Q: The target is a bacterial BRCT domain-containing protein, with this sequence: MKDSYLVSDIFDNLSFVFTGSLEKLKRNDAKNIVELNGGRVSSSVSKNTSFLVAGSSAGSKLKKAQELGVKVITEFDFLKMIENE

The starting antibody Fv, numbered sequentially along each chain, is: VH: DVQLQESGPSLVKPSQTLSLTCSVTGDSVTNNQWSWIRKFPGNRLEYMGFVRRRGRVTYNPSLKSRISITRDTSKNQYYLDLNSVTTEDTATYYCANILKGYWGQGTLVTVSA VL: DIVLTQSPATLSVTPGNSVSLSCRASQSVDKLVHWYQQKSHESPRLLIKYTTLRESGIPSRFSGSGSGTDFTLSINSVETEDFGMYFCQQLSRKSLTFGGGTKLEIK

This is the structural model for those sequences.
């Protein structure tokens, strides 16, 4: 029921955490994009987080992602995922 | 490469179910997401819904009580069923994967007594 | 439902000139707007996602801008292959509505 407005499946079963300041997107816009494409966004990093998207001035979430082995990508990398699918 | 082709009736009576088939060639229907889009007279477009690679379906809420999208992997097809049609459902129906640029030619379905 | 109003309905342009196409939403849709092109006898083609993100393979002369309720598709130096219909689509709410389109035609 809550999946009624998906426009694609490119982020199915993927979870994202955003940290720091994004250059092109506001955090809420990035959240909406992830969710429209089948993904989830969380406020905290866990072992089940698929990607941390690190902007400028990334803080403790970046450190935690590194400690947990969560893949860290840039906003540029995130935008490439949307552009290619 | 990948090609999509719609098939089904061109004329459906009010209150009946509109049923269309999209035949996919060049890839397995389970390797991508697949959608239905329609274009009304007067050029208005409506995104109807899609089936994910893993089989879960998402519908436009305006159609949710009337629409069903399914697929058949053995025939490499996916389907649109739209129940209880009225003349307002007259449109050109497209099967598509918009992000990959795969579209059928579109098929005009007229709903008329 | 959110209504998208595209203007003008028809825009005549000489190739080489630049144009801007308008899409206005009846309420805020943040940046959740896509732009499509549909040439005569062809299927729709996605040009721009999320207001500004150009699809792979779309020429750089196409760009998008806007936020909230006002959105613009810009085409710098229109080429002959650019003539056709252009549609905006909003994705912020339940119904995934489209605008009524702008026809871009040769002057």
């Amino acid at each position: 029921m809550k999946d009624s407005y998906l426009v694609s499946d490119i982020f199915d079963n993927l979870s994202f955490v955003f940290t720091g300041s994004l250059e092109k997107l506001k955090r809420n816009d990035a959240k909406n994009i992830v969710e429209l494409n089948g993904g989830r966004v969380s406020s905290s990093v866990s072992k089940n987080t698929s990607f941390l998207v690190a902007g400028s001035s990334a803080g403790s979430k970046l450190k935690k992602a590194q400690e947990l082995g969560v893949k860290v990508i840039t906003e540029f990398d995130f935008l490439k995922m949307i552009e290619n699918e | 490469d990948v090609q999509l082709q719609e098939s089904g009736p061109s004329l459906v009576k009010p209150s009946q179910t509109l049923s269309l088939t999209c035949s996919v060639t060049g890839d397995s229907v389970t390797n991508n997401q697949w959608s239905w889009i329609r274009k009304f007279p007067g050029n208005r477009l409506e995104y109807m819904g899609f089936v994910r690679r893993r089989g879960r379906v998402t519908y436009n809420p305006s159609l949710k009580s009337r629409i069903s999208i399914t697929r058949d992997t053995s025939k490499n097809q996916y389907y649109l069923d739209l129940n209880s049609v009225t003349t307002e459902d007259t449109a050109t129906y497209y099967c598509a994967n918009i992000l990959k640029g795969y579209w059928g030619q579109g098929t005009l379905v007229t709903v008329s007594a | 439902d959110i209504v998208l109003t595209q203007s003008p309905a028809t825009l005549s342009v000489t190739p080489g000139n630049s144009v801007s196409l308008s899409c206005r939403a009846s309420q805020s849709v943040d940046k959740l707007v896509h732009w499509y092109q549909q040439k005569s006898h062809e299927s729709p083609r996605l040009l721009i996602k999320y207001t500004t993100l150009r699809e792979s393979g779309i020429p750089s002369r196409f760009s998008g801008s806007g936020s909230g309720t006002d959105f613009t598709l810009s085409i710098n130096s229109v080429e002959t292959e650019d003539f056709g219909m252009y549609f905006c689509q909003q994705l912020s709410r339940k119904s995934l509505t489209f605008g009524g389109g702008t026809k871009l035609e040769i002057k």

Every structure and outcome here is computed from a modelled interface rather than measured.

What happens with heavy threonine 58 to leucine and light leucine 91 to isoleucine?

A: The candidate scores below the starting sequence, which stays the parent. Heavy Thr58, in CDR-H2, hydrogen-bonds to the backbone of target Asp3 and touches Ser4 and Leu6, while light Leu91, in CDR-L3, rests on target Val7. Leucine lacks threonine's hydroxyl, which may matter, but the candidate has no reliable pose to check.

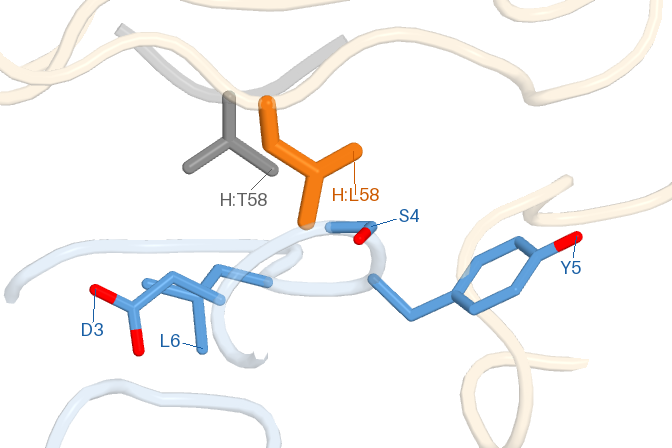
Heavy threonine 58 to leucine, overlaid on the parent's pose near target Asp3, Ser4 and Leu6, with the old side chain gray, the new one orange and the target blue. Dashes in these pictures mark polar contacts in a single prediction; the text follows the consensus of the predictions, so the two can differ.

Q: What about heavy phenylalanine 50 to leucine with heavy tyrosine 59 to phenylalanine?

A: The modelled interaction gets weaker. Heavy Phe50 lies across target Leu6, Val7 and Ser8, whereas heavy Tyr59 only grazes target Ser4. Losing the broad ring at 50 is a plausible cause, though the new placement is too uncertain to tell.

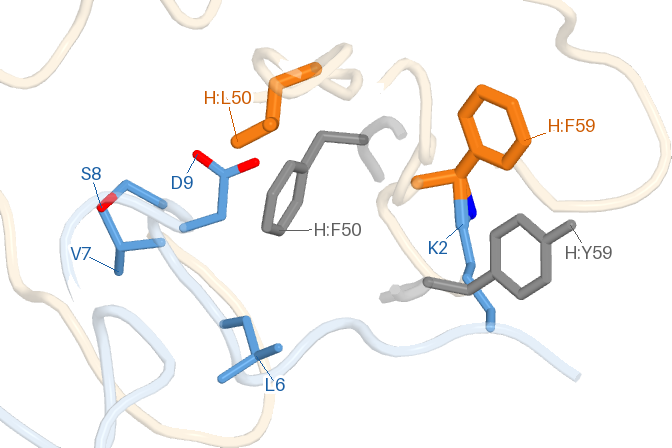
Heavy phenylalanine 50 to leucine and tyrosine 59 to phenylalanine, with target Leu6, Val7 and Ser8.

Q: And heavy glutamine 33 to lysine, heavy arginine 56 to asparagine and light serine 56 to histidine?

A: This candidate is inferior by the score. Heavy Gln33, in CDR-H1, touches target Ser8 and hydrogen-bonds to the Asp9 backbone, and heavy Arg56 forms a salt bridge with target Asp3. Light Ser56 is peripheral. With no dependable pose, the loss cannot be traced to one mutation.

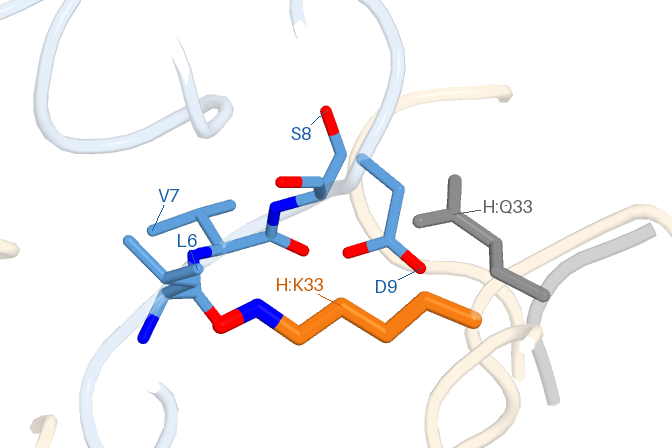
Heavy glutamine 33 to lysine, beside target Ser8 and Asp9.

Q: How does light threonine 52 to phenylalanine fare alongside light leucine 91 to isoleucine?

A: It scores above the parent sequence, and both mutations carry forward. In CDR-L2, light Thr52 makes no consistent contact, but phenylalanine reaches target Lys24 and Leu25. Light Ile91 keeps target Val7 and adds Leu36. Extra nonpolar packing probably explains the gain, though neither mutation is isolated. Isoleucine 91 is evidently tolerated, which casts suspicion on heavy Leu58 in the earlier pairing.

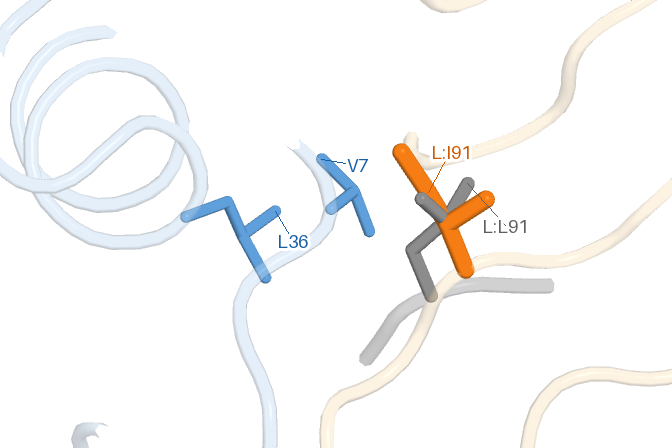
Light leucine 91 to isoleucine, with target Val7 and Leu36.

Q: What follows from heavy arginine 56 to phenylalanine and light arginine 54 to tyrosine?

A: The score is about level, so the parent sequence stays. Neither ring settles against the target. The salt bridge from heavy Arg56 to target Asp3 disappears, while heavy Arg54 picks up a hydrogen bond to target Asn13. That bridge appears dispensable.

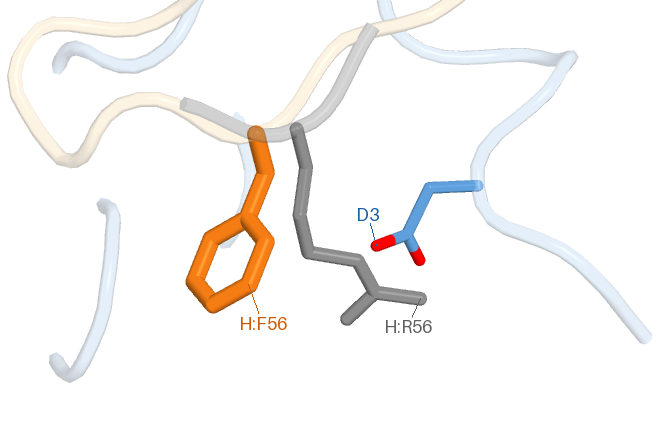
Heavy arginine 56 to phenylalanine, near target Asp3.

Q: Suppose the mutations are heavy arginine 52 to valine, heavy arginine 54 to lysine and light glutamate 55 to methionine?

A: The modelled interaction gets much stronger, and this becomes the parent sequence. Heavy Arg52 bridges to target Asp3 and Asp12; valine gives up both and simply sits against Asp9. Heavy Lys54 takes over the Asp12 salt bridge. Light Met55 packs against target Glu83, replacing a glutamate that may have been repelled there.

Elsewhere, heavy Gln33 moves its hydrogen bond to the target Val7 backbone, and light Lys31 pairs with target Asp29. Better-placed charges are a reasonable reading, but the three mutations share the credit.

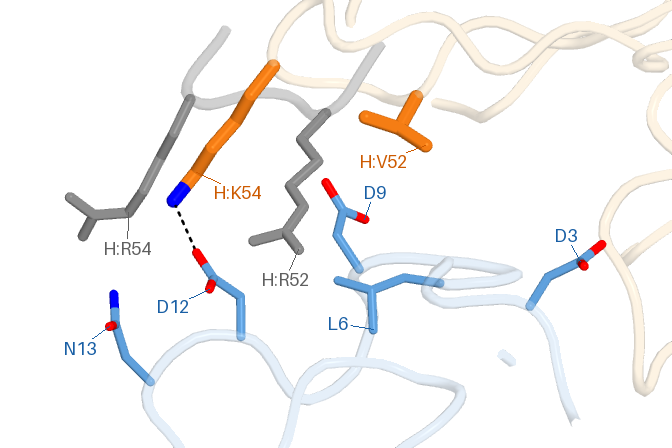
Heavy arginine 52 to valine and arginine 54 to lysine, with target Asp3, Asp9 and Asp12.

Q: What about three light mutations, arginine 54 to threonine, serine 92 to asparagine and lysine 94 to serine?

A: The candidate scores about the same and is not kept. Light Ser94 retains lysine's contact with target Tyr5 and adds hydrogen bonds to Asp3, while light positions 54 and 92 stay marginal. The new bonds may merely replace bonds to water.

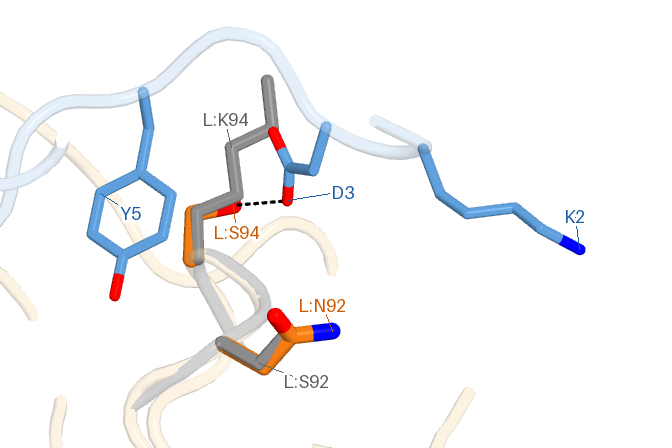
Light lysine 94 to serine and serine 92 to asparagine, near target Asp3 and Tyr5.

Q: How about heavy glutamine 33 to isoleucine with light serine 92 to tyrosine?

A: It falls below the parent sequence in score. Heavy Ile33 still touches target Ser8, but its side chain cannot hydrogen-bond to the Val7 backbone. Light Tyr92 gains contact with target Lys2, and light Lys31 loses its bridge to target Asp29. The lost polar contacts may outweigh the new packing.

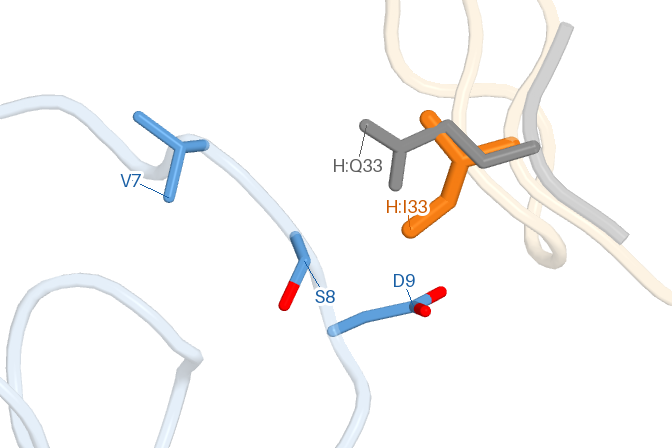
Heavy glutamine 33 to isoleucine, beside target Val7 and Ser8.

Q: And heavy arginine 53 to serine, light phenylalanine 52 to lysine and light leucine 53 to asparagine?

A: The modelled interaction gets much weaker. In the parent sequence, heavy Arg53 pairs with target Asp9, light Phe52 covers target Lys24, Leu25 and Leu79, and light Leu53 meets target Ile82 and Glu83. Removing a salt bridge and two hydrophobic side chains probably undermines both regions, though no trustworthy pose emerges.

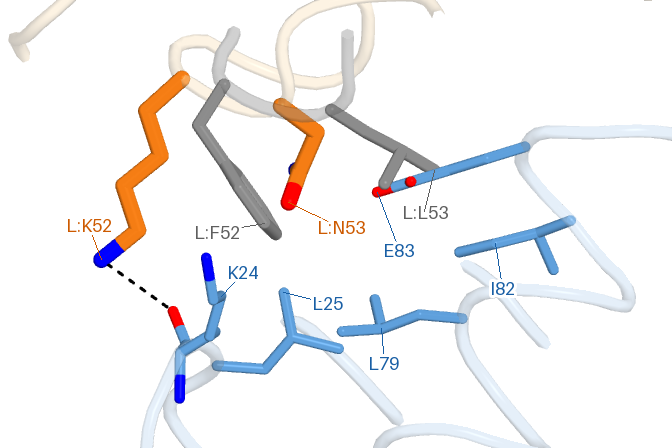
Light phenylalanine 52 to lysine and leucine 53 to asparagine, with target Leu25, Leu79 and Ile82.

Q: What do heavy arginine 56 to histidine and heavy lysine 100 to serine do?

A: They leave the score roughly unchanged and are dropped. Heavy Arg56 only brushes the target in this parent, and histidine finds no lasting contact. In CDR-H3, Ser100 gives up lysine's salt bridge to target Glu85. That residue ends the target sequence and may be too mobile to offer much.

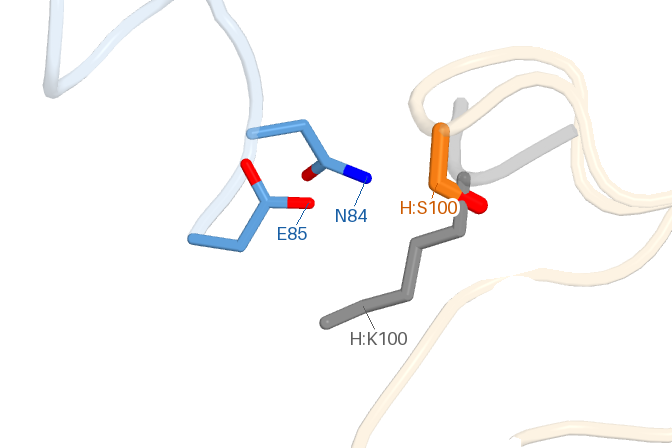
Heavy lysine 100 to serine, near target Asn84 and Glu85.

Q: What about heavy arginine 56 to isoleucine with light phenylalanine 52 to tyrosine?

A: By the score, this candidate is inferior. Light Tyr52 keeps target Lys24 and Leu25 and hydrogen-bonds to the Lys24 backbone, but loses Leu79. Heavy Ile56 makes no stable contact. Since other replacements at heavy 56 are tolerated, the hydroxyl may suit this nonpolar patch poorly, although isoleucine could also contribute.

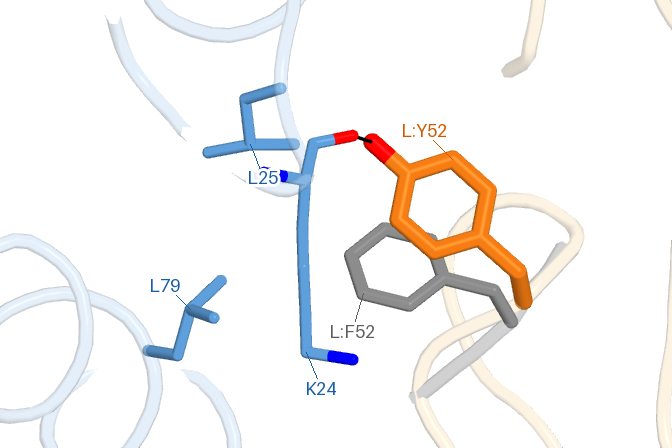
Light phenylalanine 52 to tyrosine, with target Lys24, Leu25 and Leu79.

Q: How do light leucine 32 to phenylalanine and light phenylalanine 52 to serine fare?

A: The pair scores far below the parent sequence. Light Phe32, in CDR-L1, keeps target Leu36 and adds Asn32. Light Ser52, however, loses the ring's contacts, and light Leu53 comes away from target Ile82 and Glu83. Uncovering this hydrophobic surface is a likely cost, and the bulkier residue at 32 may be another.

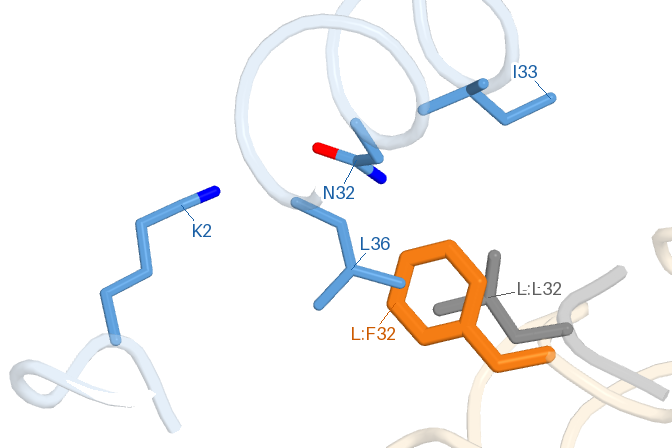
Light leucine 32 to phenylalanine, with target Asn32 and Leu36.

Q: And heavy threonine 58 to asparagine with light lysine 31 to isoleucine?

A: The candidate is superior by the score and becomes the parent sequence. Heavy Asn58 packs against target Tyr5, which threonine only skims. Light Ile31 stays against target Asp29 without lysine's salt bridge. Light Lys49 also gains a hydrogen bond to the target Glu85 backbone, and light Ile91 gains packing on target Val7. A closer overall fit may more than repay the lost charge pair.

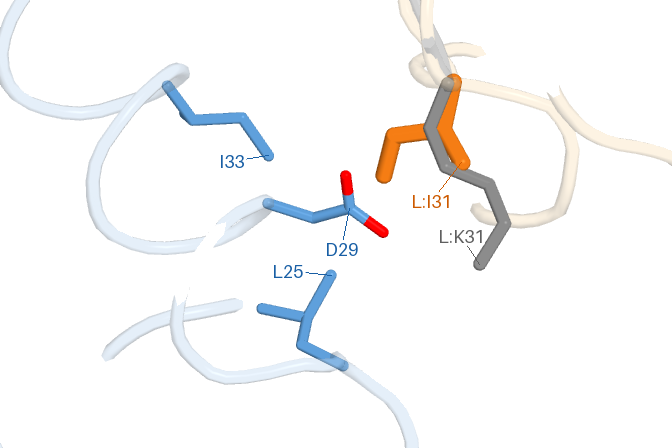
Light lysine 31 to isoleucine, beside target Asp29.

Q: What happens with heavy glutamine 33 to phenylalanine and light leucine 32 to phenylalanine?

A: A much weaker modelled interaction results. Heavy Phe33 spreads over target Leu6 through Asp9 but loses the Val7 backbone bond, and neighboring heavy Phe50, Val52 and Arg53 each lose a contact. Light Phe32 trades target Leu36 for Asn32 and Ile33. The rings may be crowding out better interactions.

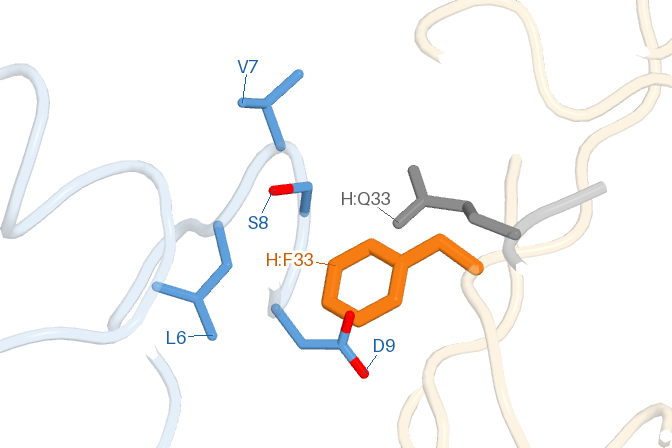
Heavy glutamine 33 to phenylalanine, along target Leu6, Val7, Ser8 and Asp9.

Q: What about heavy phenylalanine 50 to serine, heavy arginine 53 to lysine and light isoleucine 91 to serine?

A: The score lands far below the parent's. Both serines give up packing on target Val7, and light Ser91 also loosens from target Leu36. Heavy Lys53 pairs with target Asp12 instead of Asp9. The pose shifts, and heavy Gln33 loses its contacts. Stripping the nonpolar cover from Val7 is a plausible contributor.

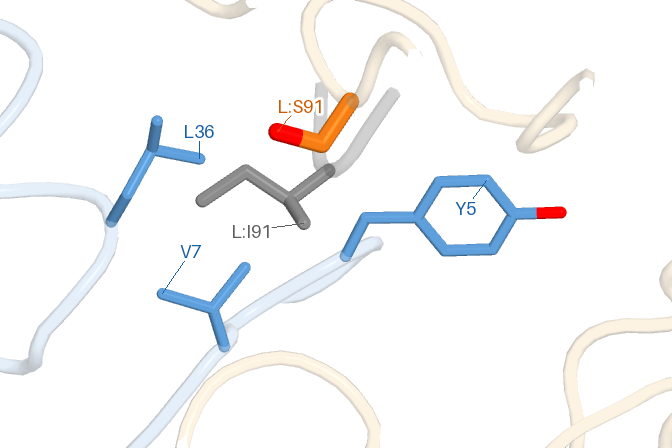
Light isoleucine 91 to serine, with target Tyr5, Val7 and Leu36.

Q: How about heavy leucine 99 to phenylalanine with light phenylalanine 52 to leucine?

A: The modelled interaction holds about steady, and the parent sequence is retained. Light Leu52 keeps only target Leu25, while heavy Phe99 packs onto target Val7, which leucine scarcely reaches. Either a gain offsets a loss, or leucine is hydrophobic enough for light position 52.

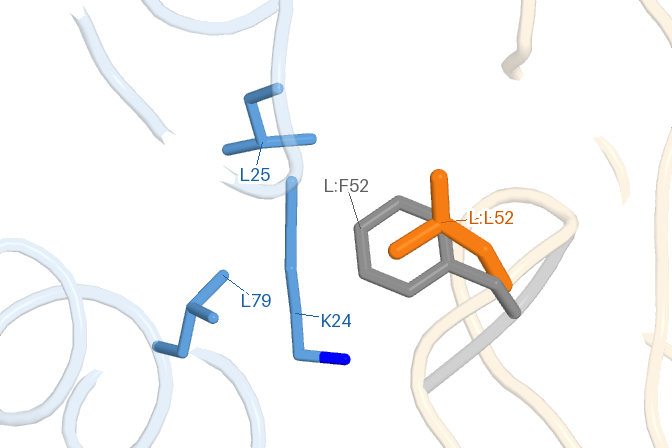
Light phenylalanine 52 to leucine, with target Lys24, Leu25 and Leu79.

Q: And light leucine 32 to isoleucine with light tyrosine 50 to valine?

A: This one is far inferior by the score. Light Val50 still touches target Ile33 and Ile82 but lacks tyrosine's hydrogen bond to Asn37. Light Ile32 keeps target Leu36 and adds Ile33. The pose moves, and heavy Val52, Arg56 and Asn58 lose contacts, suggesting that the tyrosine may help position the whole Fv.

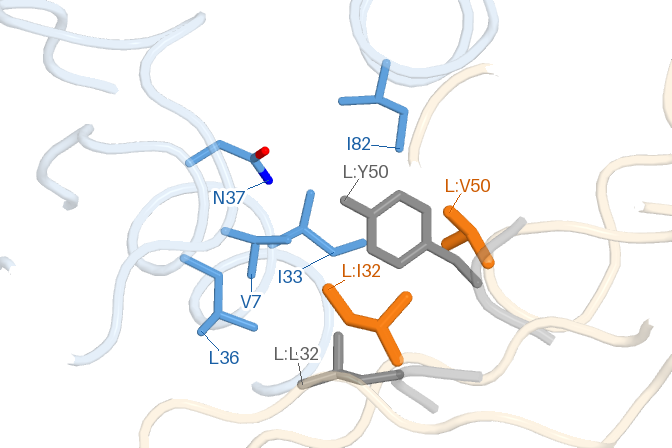
Light tyrosine 50 to valine and leucine 32 to isoleucine, with target Ile33, Leu36, Asn37 and Ile82.

Q: What comes of heavy lysine 100 to arginine, light leucine 32 to serine and light arginine 93 to lysine?

A: The candidate scores about level and is not adopted. Heavy Arg100 stays on target Glu85 and adds a hydrogen bond to the Asn84 backbone. Light Ser32 largely withdraws from target Leu36, and light 93 remains marginal. Shrinking light 32 seems tolerable, at least in this combination.

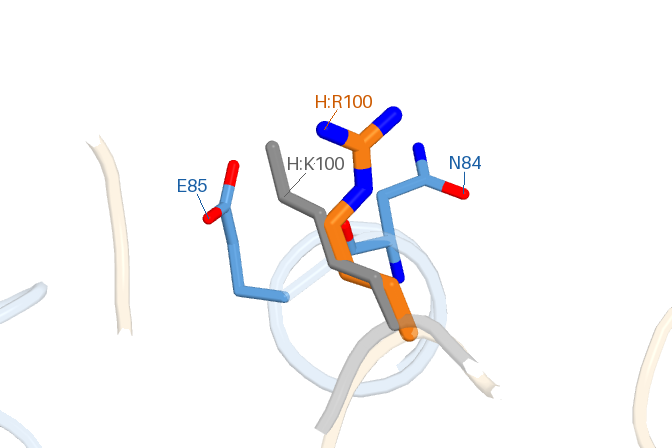
Heavy lysine 100 to arginine, near target Asn84 and Glu85.

Q: Which design is best overall?

A: The current parent sequence, which scores far above the start and has a confidently predicted interface. It carries heavy Val52, Lys54 and Asn58, and light Ile31, Phe52, Met55 and Ile91: VH: DVQLQESGPSLVKPSQTLSLTCSVTGDSVTNNQWSWIRKFPGNRLEYMGFVVRKGRVNYNPSLKSRISITRDTSKNQYYLDLNSVTTEDTATYYCANILKGYWGQGTLVTVSA VL: DIVLTQSPATLSVTPGNSVSLSCRASQSVDILVHWYQQKSHESPRLLIKYTFLRMSGIPSRFSGSGSGTDFTLSINSVETEDFGMYFCQQISRKSLTFGGGTKLEIK

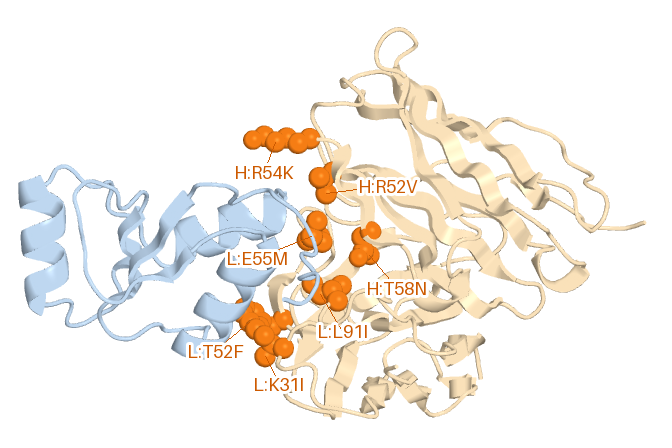
The final complex, with the target pale blue, the binder pale orange and the side chains that differ from the start as orange spheres.

Q: What does this target want from a binder?

A: The mutations come in groups, so individual roles are inferred. Along the target's Tyr5 to Asp12 loop, the predictions favor hydrophobic cover for Val7 from heavy Phe50 and light Ile91, a backbone hydrogen bond from heavy Gln33, and heavy Asn58 against Tyr5. They favor positive charges at heavy 53 and 54, facing target Asp9 and Asp12, with a compact valine at heavy 52.

Across the target's helices, they favor light Tyr50 for packing and its bond to Asn37, a sizeable nonpolar residue at light 52 over target Leu25, and light Leu53 against target Ile82, with uncharged residues at light 31 and 55. Salt bridges to target Asp3, Asp29 and Glu85 appear optional.

The predictions disfavor combinations that put small or polar residues in place of those hydrophobic anchors, replace heavy Gln33 or light Tyr50, or place a phenylalanine at light 32.